Target, a DUF222 domain-containing protein from Schaalia (possibly one domain of it): MTPQEAAVVLGKCAAYDNRRPDPATTAAWAEALDPNLTLADALAIVRDHYAESRDWIMPADINHRSRDIRRQRIKNALDNQTLTPDGLGDEPHLEIAWKKALMQGLGDGLDLDAASSAAWRAIGRTPPPELETHHHDIRPQLRKA

Starting binder, a 63-residue minibinder: MSEEELEAKLDRAWDRFNPIYLRAKESGNWDLLESPEAREAFEEFMETLMQLVALQERKERER

A model of the two together, with the target as the first chain:
């Protein structure tokens, strides 16, 4: 998280708990907040925390909630499926990069189509035409009917 | 003050603070953040942020 974003998160906390953020605390929070934490998620976590608790929120609380939220998004979007990108079988470094970018996008809250599109853009490629699913969905056969 | 004017003020206050933050981080000299210059810039950023949040909340209530 950037120091500017950390300062915004601290400003949000101050609206609930009246803490007085200072430059040193902002620098510490920028270092402590998870690199994968989005500003939108951080602000929502702070709001939801103070809806249910009087405890002072700390970076560990935010990071823990962020990891749970991101895991749940990925689980919900994949629904126990494993996706493999078509056309990268001969390029395992791009396949790994594609999967990493897919998980990043899903964790960030993109739906599966948006996260897939972002993953292809991240490796500088376009997807091959989609003719069937990678998890052996029966829907291609239904479409022929 | 308009939301656009507050956002511009917020950006200017950050532009004053950020060079001091980067110098402290790169040098490892975190005492630079205790300087009056750093504190003043950061305080302006926070005050502007709180004004912006308050304006946005009022606009939501008036919808």
């Amino acid at each position: 998280m950037t120091p500017q974003e950390a300062a915004v998160v601290l400003g949000k906390c101050a609206a609930y708990d009246n803490r007085r953020p200072d430059p040193a605390t902002t620098a510490a929070w920028a270092e402590a907040l998870d690199p994968n934490l989005t500003l939108a998620d951080a602000l929502a976590i702070v709001r939801d925390h103070y809806a249910e608790s009087r405890d002072w929120i700390m970076p560990a609380d935010i990071n823990h909630r962020s990891r749970d939220i991101r895991r749940q998004r990925i689980k919900n979007a994949l629904d126990n499926q494993t996706l493999t990108p078509d056309g990268l079988g001969d390029e395992p470094h791009l396949e790994i990069a594609w999967k990493k970018a897919l998980m990043q996008g899903l964790g960030d809250g993109l739906d599966l189509d948006a996260a897939s599109s972002a993953a292809w853009r991240a490796i500088g490629r376009t997807p091959p035409p989609e003719l069937e699913t990678h998890h052996h969905d029966i829907r291609p056969q239904l479409r022929k009917a | 003050m308009s939301e656009e004017e507050l956002e511009a003020k917020l950006d200017r206050a950050w532009d004053r603070f950020n060079p001091i933050y980067l110098r402290a981080k790169e040098s490892g000299n975190w005492d630079l953040l205790e300087s009056p210059e750093a504190r003043e810039a950061f305080e302006e950023f926070m005050e502007t942020l709180m004004q912006l949040v308050a304006l946005q909340e009022r606009k939501e209530r008036e919808r």

The site spans two helical stretches of the target and the loop between them. One stretch presents Pro3, Gln4, Ala7, Val8, Gly11 and Ala15, the loop supplies Pro21 and Asp22, and the other stretch presents Pro23, Thr26, Ala27 and Glu31. The binder meets this surface mainly with its first and third helices, and its Lys25 forms a salt bridge with target Glu31.

All structures and effects are computed, not measured, and come from comparing predicted interfaces. Each mutant is made from, and judged against, the best design so far, called the reference. Substitutions are always in the binder.

The first mutant is Phe42Pro, in the third helix, where the phenyl ring lies against target Pro21, Asp22, Pro23 and Thr26. Computed binding goes down sharply, and no reliable complex is predicted. Proline gives up the ring's broad surface and lacks the amide hydrogen that a helix needs, so it probably harms both contact and fold.

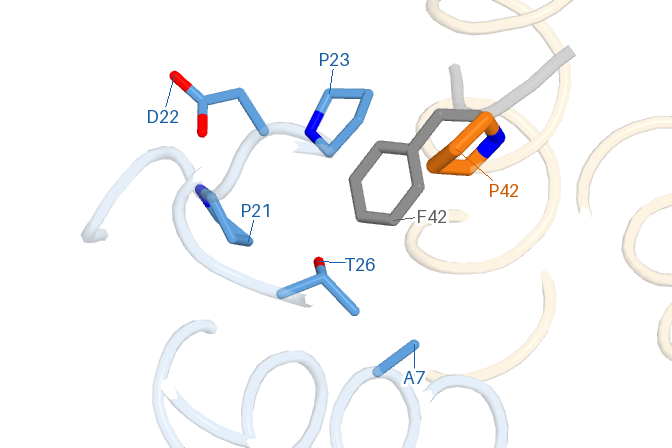
Phe42Pro is shown with the old side chain in gray, the new one in orange, and target Ala7, Pro21, Asp22, Pro23 and Thr26 in blue. Dashes in these pictures mark polar contacts in a single prediction; the text goes by what most predictions agree on, which may be fewer bonds.

Met50Phe, further along that helix, replaces a side chain resting on target Ala15. The substitution is expected to enhance affinity, and the mutant becomes the reference. The new ring lies over target Gly11. Glycine leaves the helix backbone exposed, which may suit a flat aromatic face.

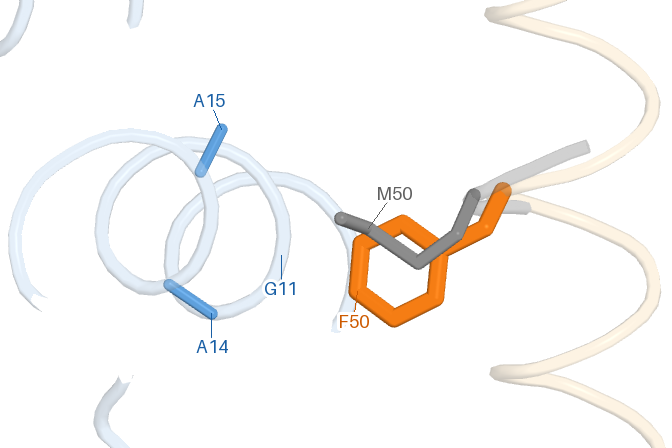
Met50Phe is shown with target Gly11, Ala14 and Ala15.

Phe45Ser removes a ring that contacts target Gln4 and Ala7. Computed binding goes down. Serine makes no lasting contact with the target, and the loss of nonpolar cover seems to outweigh gains elsewhere: binder Trp14 reaches Ala7, Tyr21 hydrogen-bonds to Glu31, and Lys25 lies closer against Glu31.

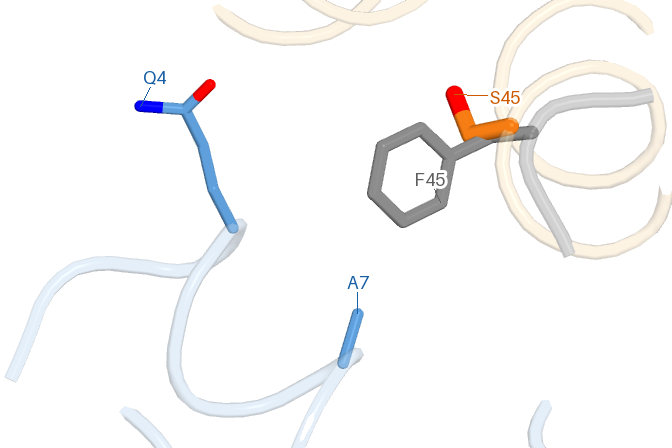
Phe45Ser is shown with target Gln4 and Ala7.

In Met46Phe, the original side chain spans target Ala7 and Pro21. A large loss of affinity is predicted, with no trustworthy placement of the binder. A rigid ring may be harder to accommodate than flexible methionine among this reference's side chains, though no contacts are available to confirm it.

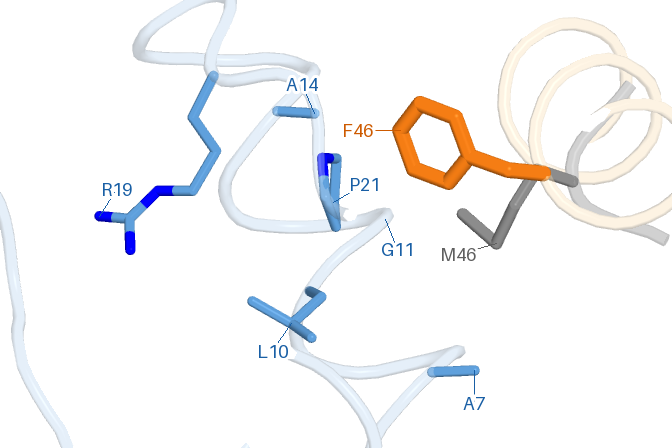
Met46Phe is shown with target Ala7, Leu10, Gly11, Ala14, Arg19 and Pro21.

Met46Ser puts a small polar residue at the same position between target Ala7 and Pro21. This too is expected to reduce affinity greatly, and the binding mode becomes uncertain. Serine is probably too short to bridge the two residues and offers them little nonpolar surface.

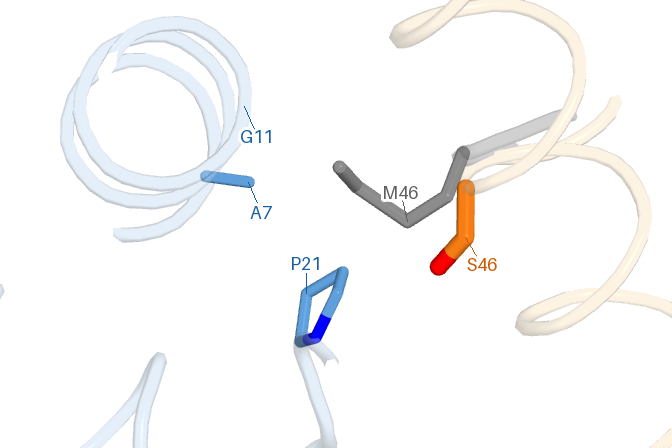
Met46Ser is shown with target Ala7, Gly11 and Pro21.

Tyr21Val alters the binder's first helix, where the tyrosine touches target Pro3 and Ala27. Computed binding falls steeply, leaving no dependable model of the complex. Valine likely cannot reach across both target helices as the ring does, and its branched side chain is less favorable in a helix.

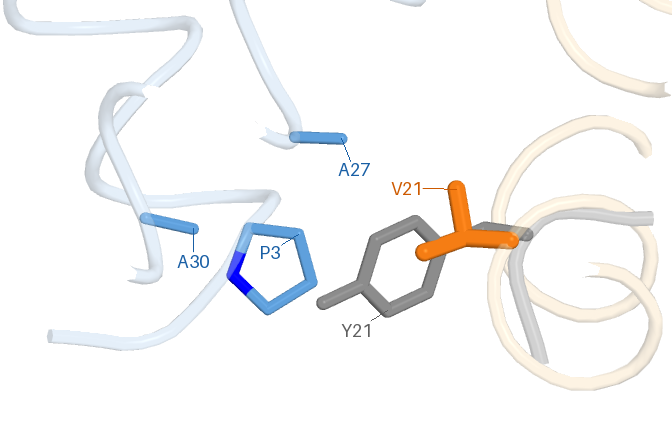
Tyr21Val, laid onto the earlier design's pose, is shown with target Pro3, Ala27 and Ala30.

Ala38Ile enlarges a third-helix residue that only grazes target Pro23. The expected result is a large reduction in affinity, and the binder finds no convincing position. Slight contact need not mean spare room: isoleucine may crowd either Pro23 or the binder's own helices.

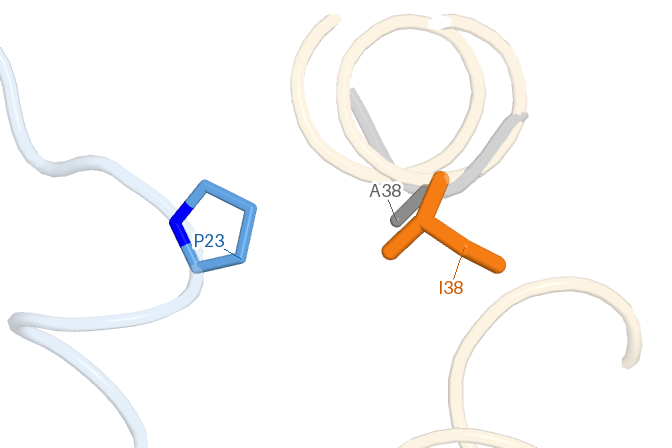
Ala38Ile is shown with target Pro23.

The next mutant combines Phe42Asn, Met46Gln and Phe50Leu. In the reference, Phe42 covers target Ala7, Pro21, Asp22, Pro23 and Thr26, Met46 meets Ala7 and Pro21, and Phe50 lies on Gly11. Computed binding drops far below the reference, without a credible complex. The third helix loses much of its nonpolar face, a plausible cause, but no single substitution can be blamed.

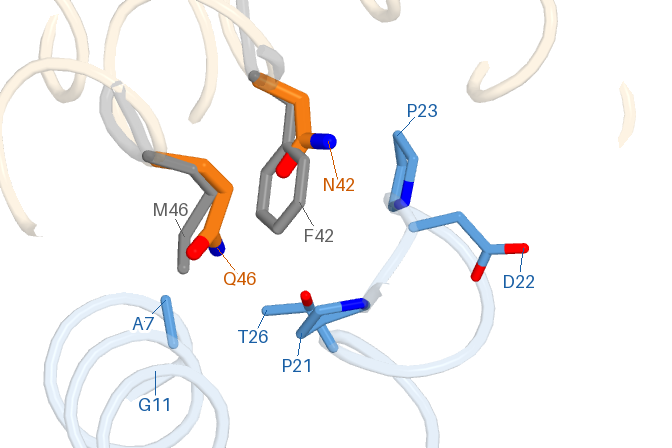
Phe42Asn and Met46Gln are shown with target Ala7, Gly11, Pro21, Asp22, Pro23 and Thr26.

Phe17Met, Phe42Leu and Phe45Asp together replace the rings that contact, respectively, target Pro23, the patch around the loop, and Gln4 and Ala7. Affinity is expected to be greatly reduced, and the arrangement of the partners is unresolved. Burying a carboxylate near Ala7 could be costly, as could losing the aromatic surface, but these effects cannot be separated.

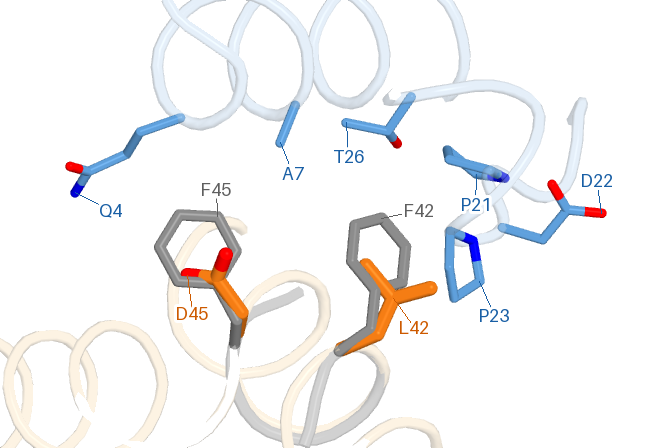
Phe42Leu and Phe45Asp, laid onto the earlier design's pose, are shown with target Gln4, Ala7, Pro21, Asp22, Pro23 and Thr26.

Arg39Gln changes a third-helix residue with only marginal contact to target Pro23. Computed binding goes up, and the substitution is carried forward. Glutamine settles against the proline, perhaps because a shorter, neutral side chain is easier to hold beside a nonpolar ring than a long, strongly hydrated one.

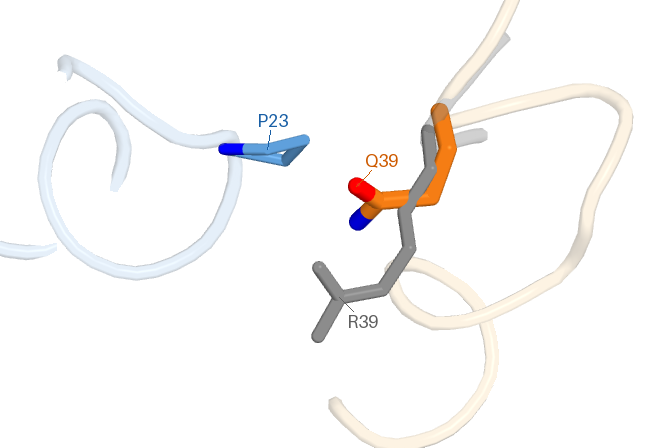
Arg39Gln is shown with target Pro23.

Phe42His exchanges the ring that covers target Ala7, Pro21, Asp22, Pro23 and Thr26. It is expected to enhance affinity and gives the new reference. Histidine gives up Ala7, keeps the other contacts and hydrogen-bonds to Thr26. Elsewhere, binder Trp14 reaches Ala7, while Asp11 and Tyr21 form hydrogen bonds to target Gln4 and Glu31, respectively. Imidazole seems to suit this partly polar patch by offering both a flat face and polar nitrogens.

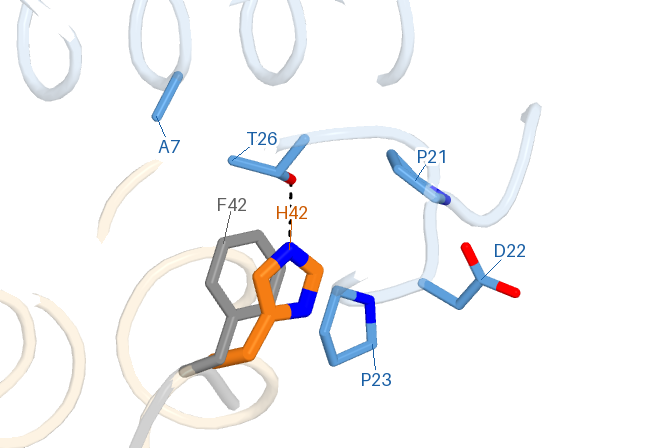
Phe42His is shown with target Ala7, Pro21, Asp22, Pro23 and Thr26.

Phe17Val, Tyr21Arg and Phe50Met are made together. Phe17 rests on target Pro23; Tyr21 contacts Pro3, Ala27 and Ala30 and bonds to Glu31; Phe50 by now only skims Ala15. Computed binding goes down. The binder adopts a different pose, with Val17 making no stable target contact, Arg21 against Ala15, and Met50 brushing Gln4, Ala7 and Val8. The lost rings may have helped fix the orientation, although their separate roles are not established.

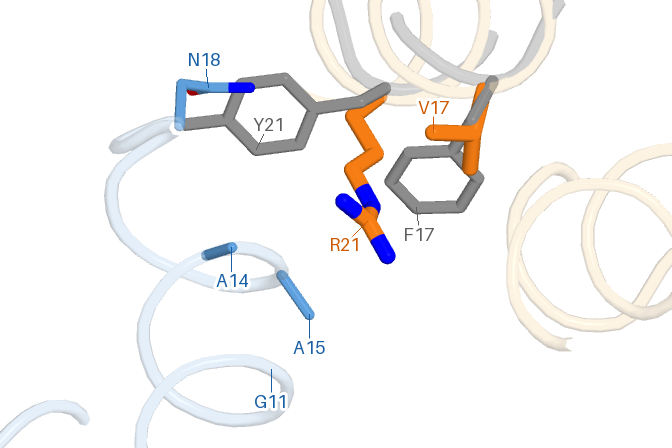
Tyr21Arg and Phe17Val are shown with target Gly11, Ala14, Ala15 and Asn18, the old binder laid onto the new pose.

Phe45His places imidazole where the phenyl ring contacts target Gln4 and Ala7. The substitution is expected to reduce affinity severely. Histidine hardly reaches Ala7, and although binder Met46 gains that contact, Trp14 loses it, and the hydrogen bonds from Asp11 and Tyr21 disappear. Together with the serine mutant, this suggests that position 45 needs a large hydrophobic side chain, and that ring shape alone is insufficient.

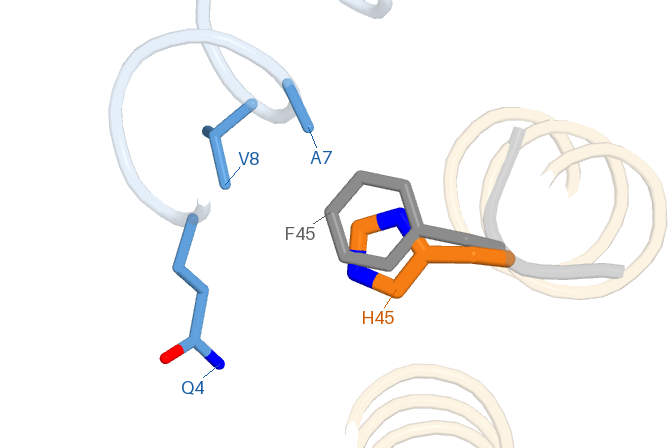
Phe45His is shown with target Gln4, Ala7 and Val8.

Trp14Phe shrinks a first-helix ring that covers target Pro3, Gln4 and Ala7. Computed binding declines steeply. Phenylalanine keeps Pro3 and Gln4 but misses Ala7. Binder Met46 shifts from Pro21 to Ala7, Leu49 leaves Gly11, and Asp11 loses its bond to Gln4. The larger indole apparently helps seat its neighbors as well as covering the target.

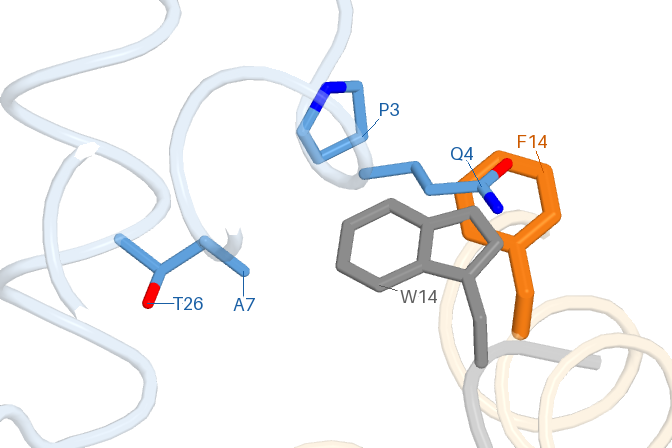
Trp14Phe is shown with target Pro3, Gln4, Ala7 and Thr26.

Asp11Asn removes the charge from the first-helix residue that hydrogen-bonds to target Gln4. Computed binding is essentially unchanged, and the reference stands. Asparagine makes a hydrogen bond to the same partner, so the contact appears not to need a charge.

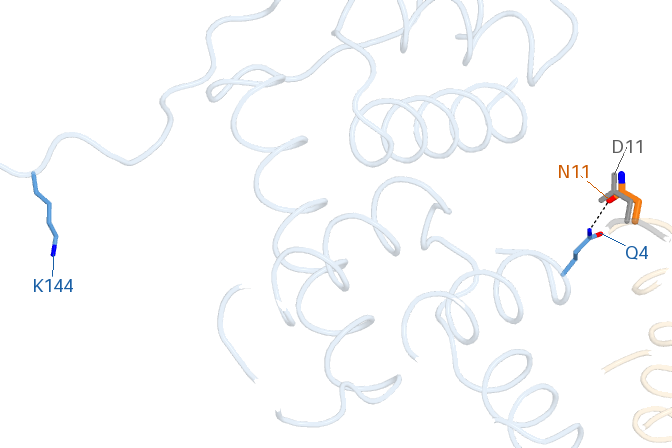
Asp11Asn is shown with target Gln4 and Lys144.

Another mutant joins Asp11Asn with Met46Phe and Val53Ile. Asp11 bonds to target Gln4, Met46 now touches Gly11 and Pro21, and Val53, in the third helix, scarcely meets Lys12. The combination is expected to enhance affinity, and all three substitutions are kept. Asn11 retains its bond, Phe46 spreads over Ala7, Leu10, Gly11 and Pro21, and Ile53 contacts Lys12 and Ala15. Binder Trp14 also reaches Thr26, and His42 bonds to the backbone of Asp22.

Broader nonpolar contact is a likely reason, but neither Phe46 nor Ile53 can be credited alone. Met46Phe was strongly unfavorable in the earlier prediction, so its effect evidently depends on its surroundings. The smaller ring at position 42 may make room for it, although other residues differ as well.

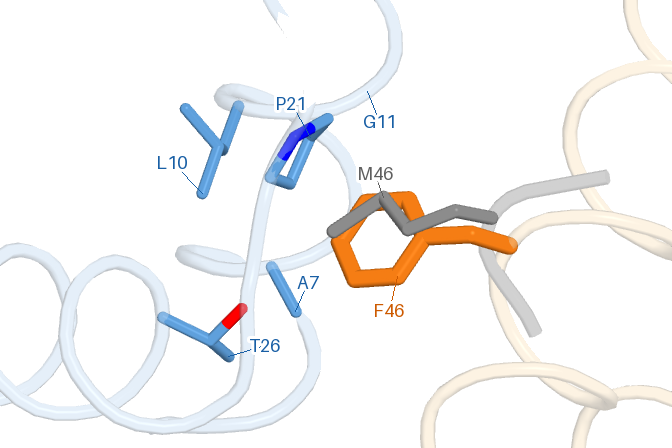
Met46Phe is shown with target Ala7, Leu10, Gly11, Pro21 and Thr26.

This mutant is the best design overall, carrying Asp11Asn, Arg39Gln, Phe42His, Met46Phe, Met50Phe and Val53Ile. Its interface is confidently predicted, and its computed binding is far above that of the starting binder.

Final sequence: MSEEELEAKLNRAWDRFNPIYLRAKESGNWDLLESPEAQEAHEEFFETLFQLIALQERKERER

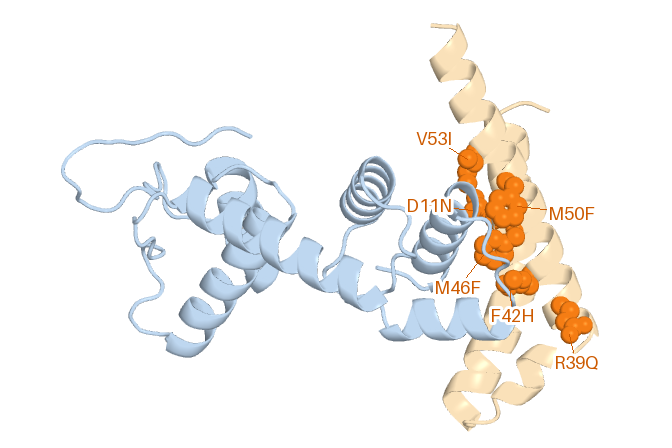
The final complex is shown with the target in pale blue, the binder in pale orange, and the side chains that differ from the start as orange spheres.

For this target, the predictions favor large aromatic side chains laid over a surface rich in alanine, proline and glycine. Binder Trp14 and Phe45 cover the region of target Gln4 and Ala7, Tyr21 bridges Pro3 and Ala27, and Phe50 lies over Gly11. Position 46 calls for nonpolar bulk, either methionine or, with suitable neighbors, phenylalanine. Phe17 on Pro23, Leu49 on Val8 and Ile53 on Lys12 and Ala15 extend this face, though none is tested alone.

Polar groups are favored where the target offers a partner: binder His42 for Thr26 and the Asp22 backbone, Tyr21 and Lys25 for Glu31, and aspartate or asparagine at position 11 for Gln4. Beside target Pro23, glutamine is preferred to arginine at position 39. The predictions argue against smaller side chains at 14 and 21, polar ones at 45, serine at 46, proline at 42 and branched bulk at 38.